Q: Which surface of interleukin-1 from Pteropodinae does this nanobody cover?

Target sequence: MATTQSMSKPGLYRIRDPLQMVWVLQGNALVAVPANSNVKPVTMCSVPCQHMTSGENSHIYLGVESGGLCLFCMDIQGQPTLQLKEKNIMELYKDPHVQNPFLFLRAMEGATSTFESVAYPSWFIATASVGGQPITLTKDRGRDYNTNFYFEPMGYSRPLRVLGQGQKMSSRTSV

Starting nanobody: DVQLVESGGGLVQPGGSLRLSCAASESNFSRFIMAWYRQGPGEQRELVAVIFTDGDTMYADSVKGRFTISRDNAKNMVYLLMSNLRPEDTAVYYCNRFLGEPWGQGTQVTVSS

The predicted pose of the binder on its target:
Amino acid sequence: MATTQSMSKPGLYRIRDPLQMVWVLQGNALVAVPANSNVKPVTMCSVPCQHMTSGENSHIYLGVESGGLCLFCMDIQGQPTLQLKEKNIMELYKDPHVQNPFLFLRAMEGATSTFESVAYPSWFIATASVGGQPITLTKDRGRDYNTNFYFEPMGYSRPLRVLGQGQKMSSRTSV
Amino acid sequence: DVQLVESGGGLVQPGGSLRLSCAASESNFSRFIMAWYRQGPGEQRELVAVIFTDGDTMYADSVKGRFTISRDNAKNMVYLLMSNLRPEDTAVYYCNRFLGEPWGQGTQVTVSS
């Protein structure tokens, strides 16, 4: 290993797109839906790939915190698709061998990020313009698909009572 | 160096069965996602079946329900049990790590009435 730095747990993130779509888990798929008070967006998790160095960009593994799911890409149906597999993301982090189907290149574009499949170069995580569709992969950026996402770090538990007490529905403990 | 030796191909009638084997020389075999690919005449190599390190599997729709991938990590072996074979399954079959190189020689499967 070139570095000895290690993580004990993944970083947690909220994802949204410029059209206020958020991601939810429906069965075995991530689906982009309009945000509203009845929608519970998934919490995403991420770890870096310890064996890849890419200058300005980051090679990362992505997952969904609840359910211990990891995102991966495979072309077993004639074109690459984005899929979920039950897998502890920390196993990918600790694996001395790069697991290309699970690996994404995160690049910053202003305040947003793009996520390119390492297994399938030029294919990006994408949401369709029409809500209620599964998150997919596309090589046709910026036409019928959005590939830019706000990938926003989450802190520890959000304090239940502190701010917006007149409004908060989430008078709960940390998540 | 990784060396891959495929075997078990042959000529078979439609509806028949074959079991392909792949011997890998990789000492860390159990840590790799393994796959079977095939390449038909004049076609690009295509992914047919995948077996993850935890034993989970995935299959191309064209073979789902007819082919079964398995592995034996103690022997560094990957298998493809092919049942109910069809003429369109005719191809050279290769095993490899997912997206791995180099390729072995492959094993020819011919399904002919």

A: It covers a patch of strands, loops and a short helix. The target's F72, M74, P101 and F102 offer hydrophobic surface, K85 carries a positive charge, and the loop around H97 and Q99 meets the binder's CDR1. Residues are numbered sequentially along each chain, without an antibody numbering scheme. All structures here are modeled, and every effect on binding is a prediction drawn from them.

Q: In the binder's CDR2, Y59 hydrogen-bonds through its backbone to the target's Q77. What does Y59R do?

A: It is predicted to impair binding severely, and no reliable complex emerges. Arginine keeps the same backbone, so that bond alone does not explain the result. The starting design remains the current lead.

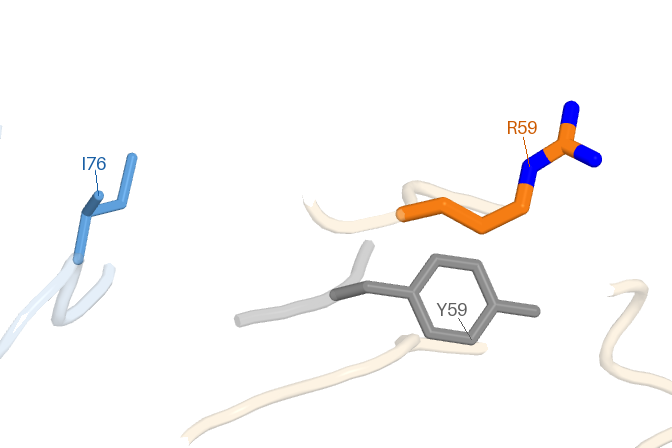
Y59R near target I76, with the old side chain gray, the new one orange and the target's residues blue. The close-ups each come from a single predicted structure, whose polar contacts are dashed; the text goes by what most predictions agree on, which may be fewer bonds.

Q: Binder M58 in CDR2 rests on target F72 and I76, and L99 in CDR3 on target A119. What about M58I with L99F?

A: The pair is expected to reduce affinity sharply. The mutant has no dependable placement, and the effects of the two mutations cannot be separated.

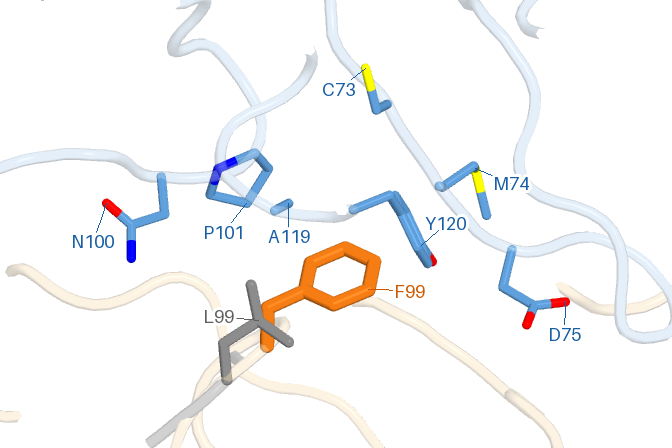
L99F among target M74, P101, A119 and Y120.

Q: In CDR3, F98 lies against target M74 and P101, while E101 has no lasting contact. How do F98N and E101D fare?

A: Together they are predicted to improve binding, and this mutant becomes the current lead. The binder's N98 hydrogen-bonds to the backbone of target V98 and N100 and nestles against Q99 and N100, while its D101 stays unengaged. Binder I33 gains target F102, and framework L47 moves from target I76 to D75. An amide pairing with exposed backbone plausibly explains the gain, though neither mutation is tested alone.

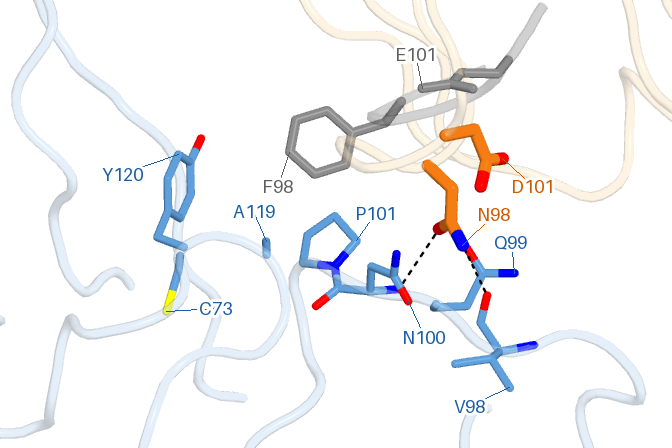
F98N and E101D, with target V98, Q99, N100 and P101.

Q: CDR2's F52 touches target F72, K85 and F102. What if F52P is combined with N98F, at the residue bonding to the target's backbone?

A: This is predicted to be very harmful, and the binding mode becomes uncertain. Proline removes an aromatic face and constrains the loop, while phenylalanine lacks the amide's hydrogen-bonding groups. Either could be responsible.

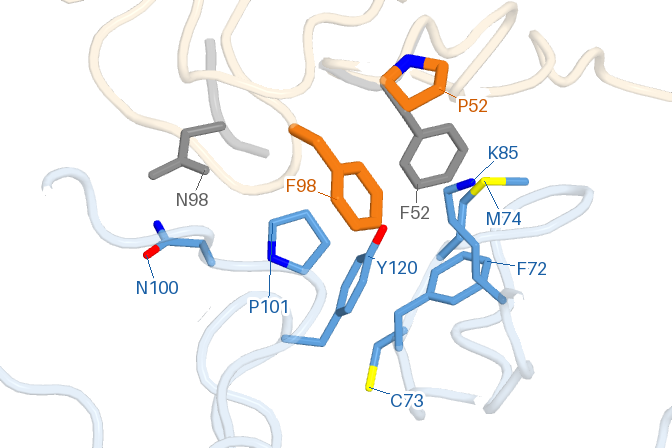
N98F and F52P overlaid on the earlier pose, with target F72, K85, N100 and P101.

Q: D54 in CDR2 forms a salt bridge with the target's K85. What happens with D54Y?

A: A steep drop in affinity is expected, with no trustworthy complex. Tyrosine is bulky and neutral, which suggests that this spot beside the lysine favors a negative charge.

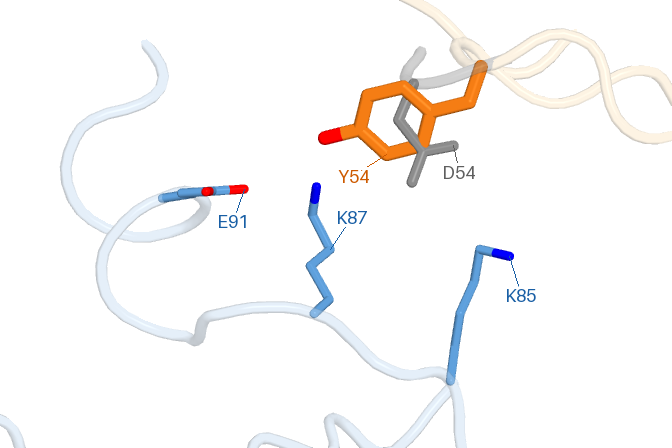
D54Y near target K85, K87 and E91.

Q: And D54E, at that same partner of target K85?

A: It is predicted to be harmless but no real gain, so the current lead stays. Glutamate keeps the bridge to K85 and also reaches target K87, but approaches the like-charged target E91. Binder V50 and F52 also lose some packing, while L99 gains target M74. These changes may roughly cancel.

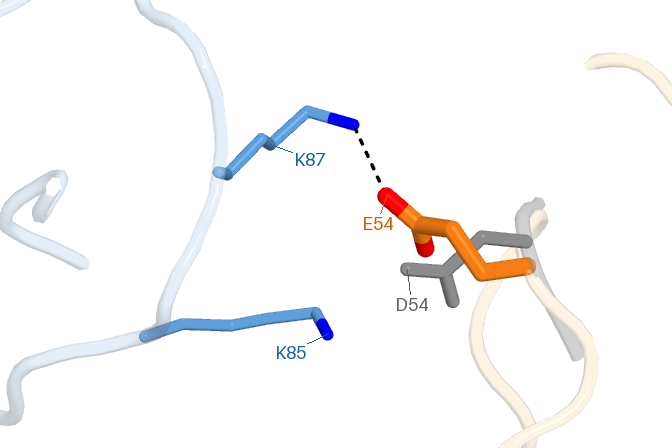
D54E beside target K85 and K87.

Q: CDR1's R31 leans on target H97 and bonds through its backbone to target Q99. What about R31A together with D54Y, at the K85 salt bridge?

A: The combination is predicted to impair binding greatly, leaving the nanobody without a convincing position. D54Y does that by itself, so little can be learned about alanine at binder position 31.

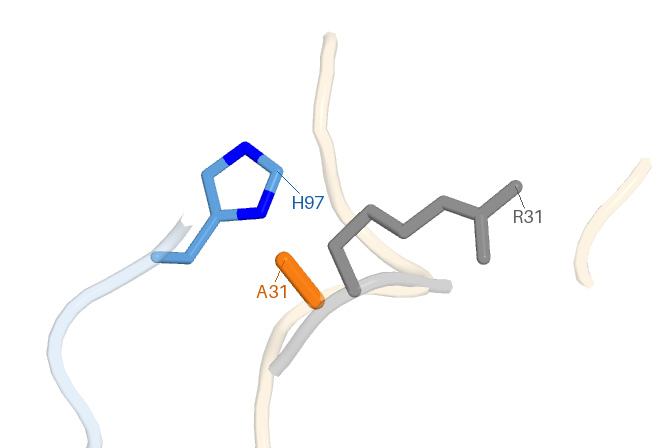
R31A next to target H97.

Q: F32, also in CDR1, sits against target H97. What follows from F32L?

A: It is expected to reduce affinity substantially. Leucine makes no persistent contact. Binder L47 lets go of target D75 and binder N98 loses its bond to target V98, although framework Y37 gains one to D75's backbone. The flat ring on the histidine probably helps seat the wider interface.

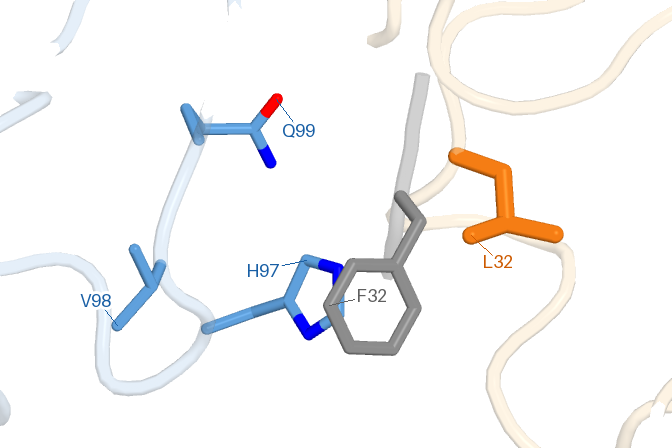
F32L with target H97, V98 and Q99.

Q: Binder N98 hydrogen-bonds to the backbone of target V98 and N100. How does N98R do?

A: The mutation is predicted to be strongly harmful, and no credible pose results. Arginine can donate hydrogen bonds, but its long, charged side chain probably cannot reproduce the close fit of the amide.

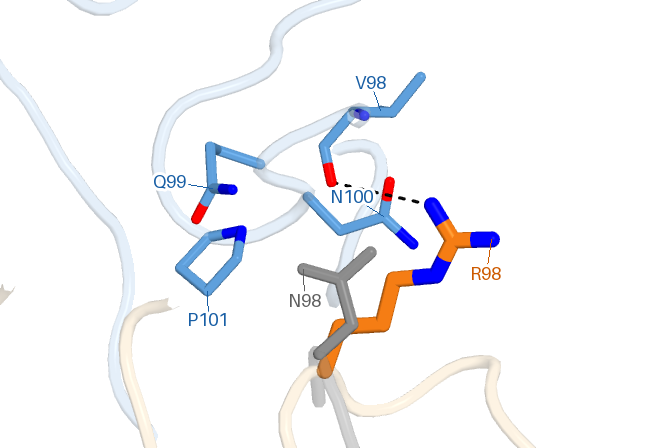
N98R beside target V98, Q99, N100 and P101.

Q: CDR1's I33 contacts target P101 and F102, and binder D54 pairs with target K85. What do I33L and D54I do?

A: They are predicted to impair binding badly. L33 keeps P101 but loses F102, and I54 has no stable partner. New contacts from binder N28 to target H97 and binder L99 to target M74 do not compensate. Losing the acid fits the D54Y result, though the leucine may contribute too.

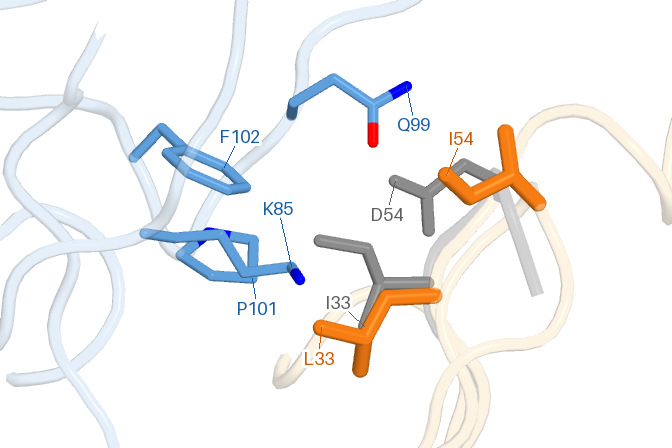
I33L and D54I, with target K85, P101 and F102.

Q: What about N98S with L99I, where the binder's asparagine grips the target's backbone and its leucine touches target P101?

A: Affinity is expected to fall a long way. The nanobody shifts, and S98 only grazes target M74, P101 and Y120, while I99 stays on P101. Binder F32 and L47 lose target H97 and D75, respectively. Serine may be too short to make the amide's bonds, but its effect is not isolated.

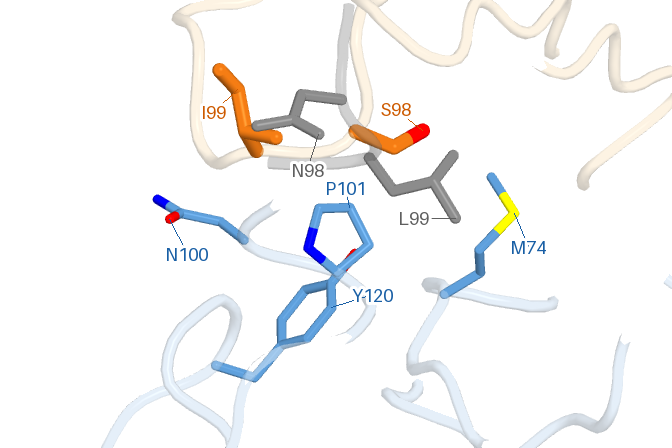
N98S and L99I with target M74, N100, P101 and Y120, the old binder superimposed on the new pose.

Q: Suppose F32I and N98Y replace the binder's ring on target H97 and its amide on the target's backbone?

A: That is predicted to be highly harmful, with no well-defined complex. Both positions have already proved sensitive to single mutations in the models, so either could account for it.

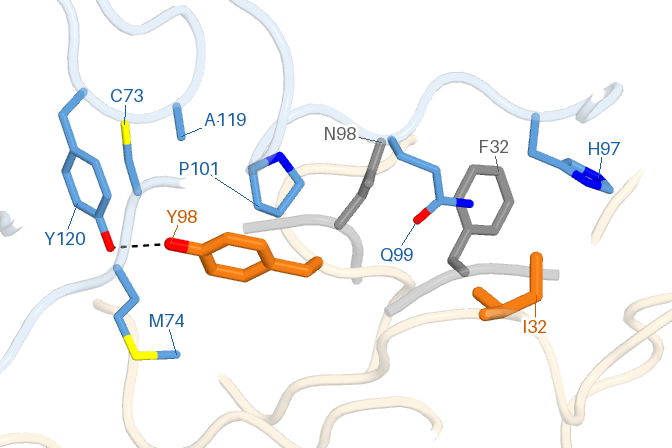
N98Y and F32I, with target H97, Q99, P101 and Y120.

Q: Binder F32 meets target H97, and binder F52 meets target F72, K85 and F102. How does F32N with F52E fare?

A: This mutant is expected to have much lower affinity, and its placement is unreliable. Glutamate might in principle pair with K85, but swapping both rings for polar groups likely sacrifices too much packing.

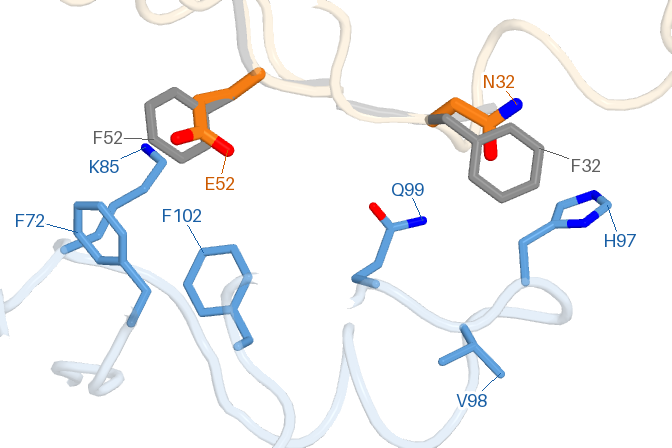
F52E and F32N overlaid on the earlier pose, with target F72, K85, H97 and F102.

Q: What does N98H do to the binder's hold on the backbone of target V98 and N100?

A: It is predicted to impair binding heavily, and the models settle on no clear pose. Histidine is polar, but its ring presumably puts the donor and acceptor in different places from asparagine's.

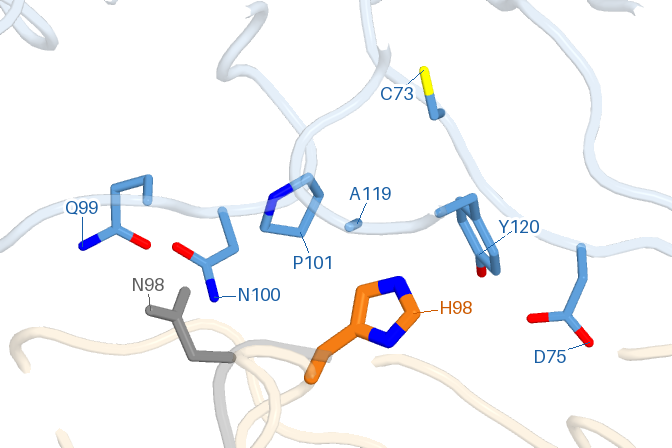
N98H overlaid on the earlier pose, near target Q99, N100 and P101.

Q: Binder I33 lies on target P101 and F102, and CDR2's D56 forms a salt bridge with target K85. What about I33F with D56E?

A: A large loss of affinity is expected, and the complex cannot be placed with confidence. The ring may crowd P101, or the longer acid may sit poorly against K85.

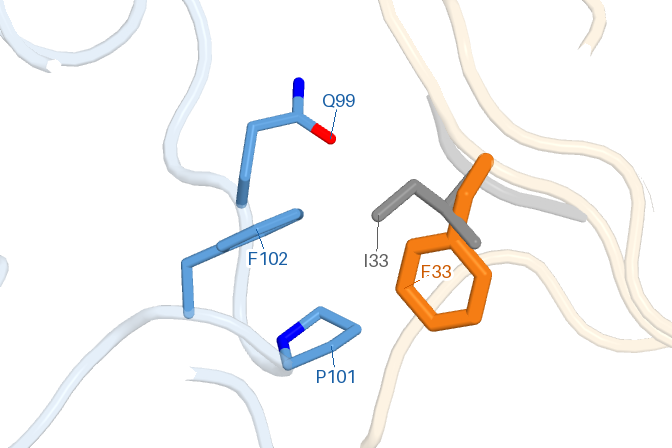
I33F overlaid on the earlier pose, with target Q99, P101 and F102.

Q: CDR2's V50 touches target M74. What happens when V50L joins I33W, at the contact with target P101 and F102?

A: The two are predicted to be very harmful, yielding no dependable pose. Both add bulk, so crowding is a reasonable guess.

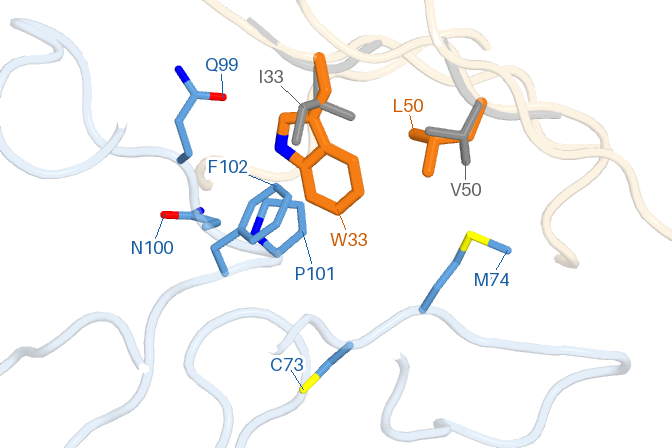
I33W and V50L overlaid on the earlier pose, with target M74, P101 and F102.

Q: In the current lead, binder M58 rests on target F72 and M74. What does M58I do alone?

A: It is expected to enhance affinity, and is carried into the new current lead. Isoleucine keeps the same partners. Binder Y37 gains target D75, and binder L99 gains target M74 as V50 loses it. A stiffer, branched side chain may settle better on this hydrophobic patch.

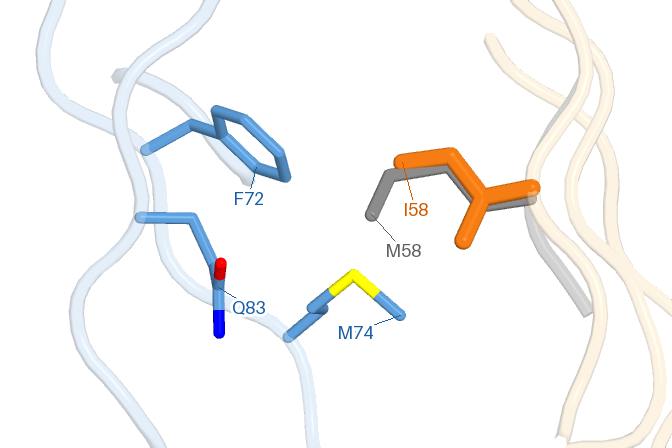
M58I with target F72, M74 and Q83.

Q: Binder R31 contacts target H97 and Q99, and binder L99 now touches target M74 and P101. What about R31Y with L99F?

A: This pair is predicted to be helpful, making the mutant the current lead. Y31 preserves the H97 contact and the backbone bond to Q99. F99 keeps M74 and P101 and extends to target A119 and Y120, while binder Y37 stops packing against target D75. The broader ring may fill this hollow better, though the credit cannot be divided. M58I and L99F are predicted to impair binding in the starting design, so context evidently matters, perhaps including the neighboring F98 there.

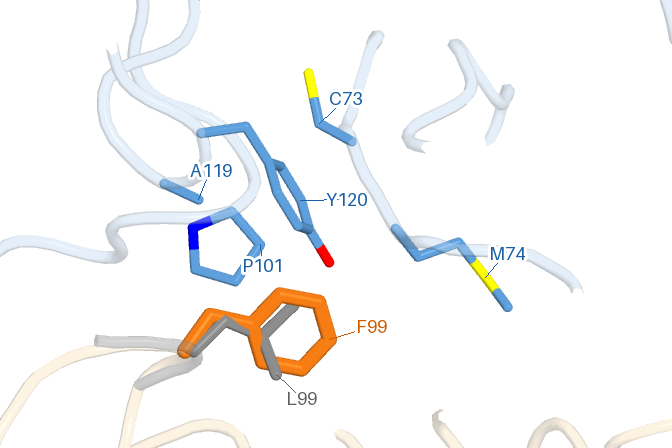
L99F among target M74, P101, A119 and Y120.

Q: Which design is best overall?

A: The one carrying R31Y, M58I, F98N, L99F and E101D. It is predicted to bind far better than the start, with a confidently modeled interface.

Final nanobody: DVQLVESGGGLVQPGGSLRLSCAASESNFSYFIMAWYRQGPGEQRELVAVIFTDGDTIYADSVKGRFTISRDNAKNMVYLLMSNLRPEDTAVYYCNRNFGDPWGQGTQVTVSS

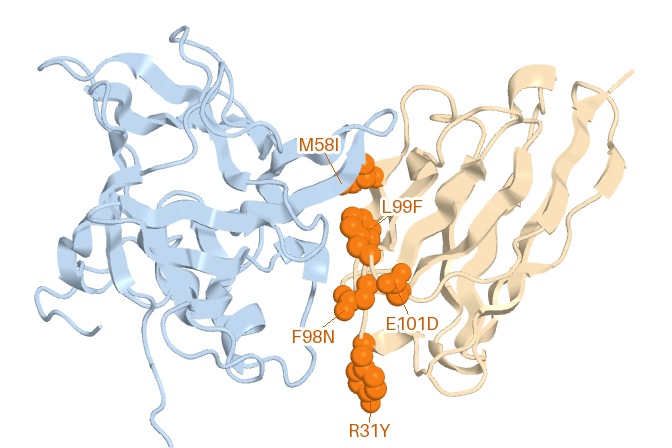
The final complex, with the target pale blue, the binder pale orange and side chains that differ from the start as orange spheres.

Q: What does this target want from a binder?

A: The predictions favor asparagine at binder position 98, bonding to the backbone of target V98 and N100, and phenylalanine at 32 against target H97. They favor an acid at binder 54, either aspartate or glutamate, facing target K85, which the binder's D56 also engages.

For hydrophobic packing, the best design puts I33 on target P101 and F102, F52 on target F72 and F102, I58 on target F72 and M74, and F99 toward target A119 and Y120. Its Y31 adds to the cover on target H97, while framework Y37 and L47 hold target D75.

The models argue against neutralizing binder position 54, removing the ring at 32, replacing the amide at 98 or putting arginine at 59. Extra bulk at 33 and loss of the ring at 52 also look unfavorable, although that evidence comes only from paired mutations.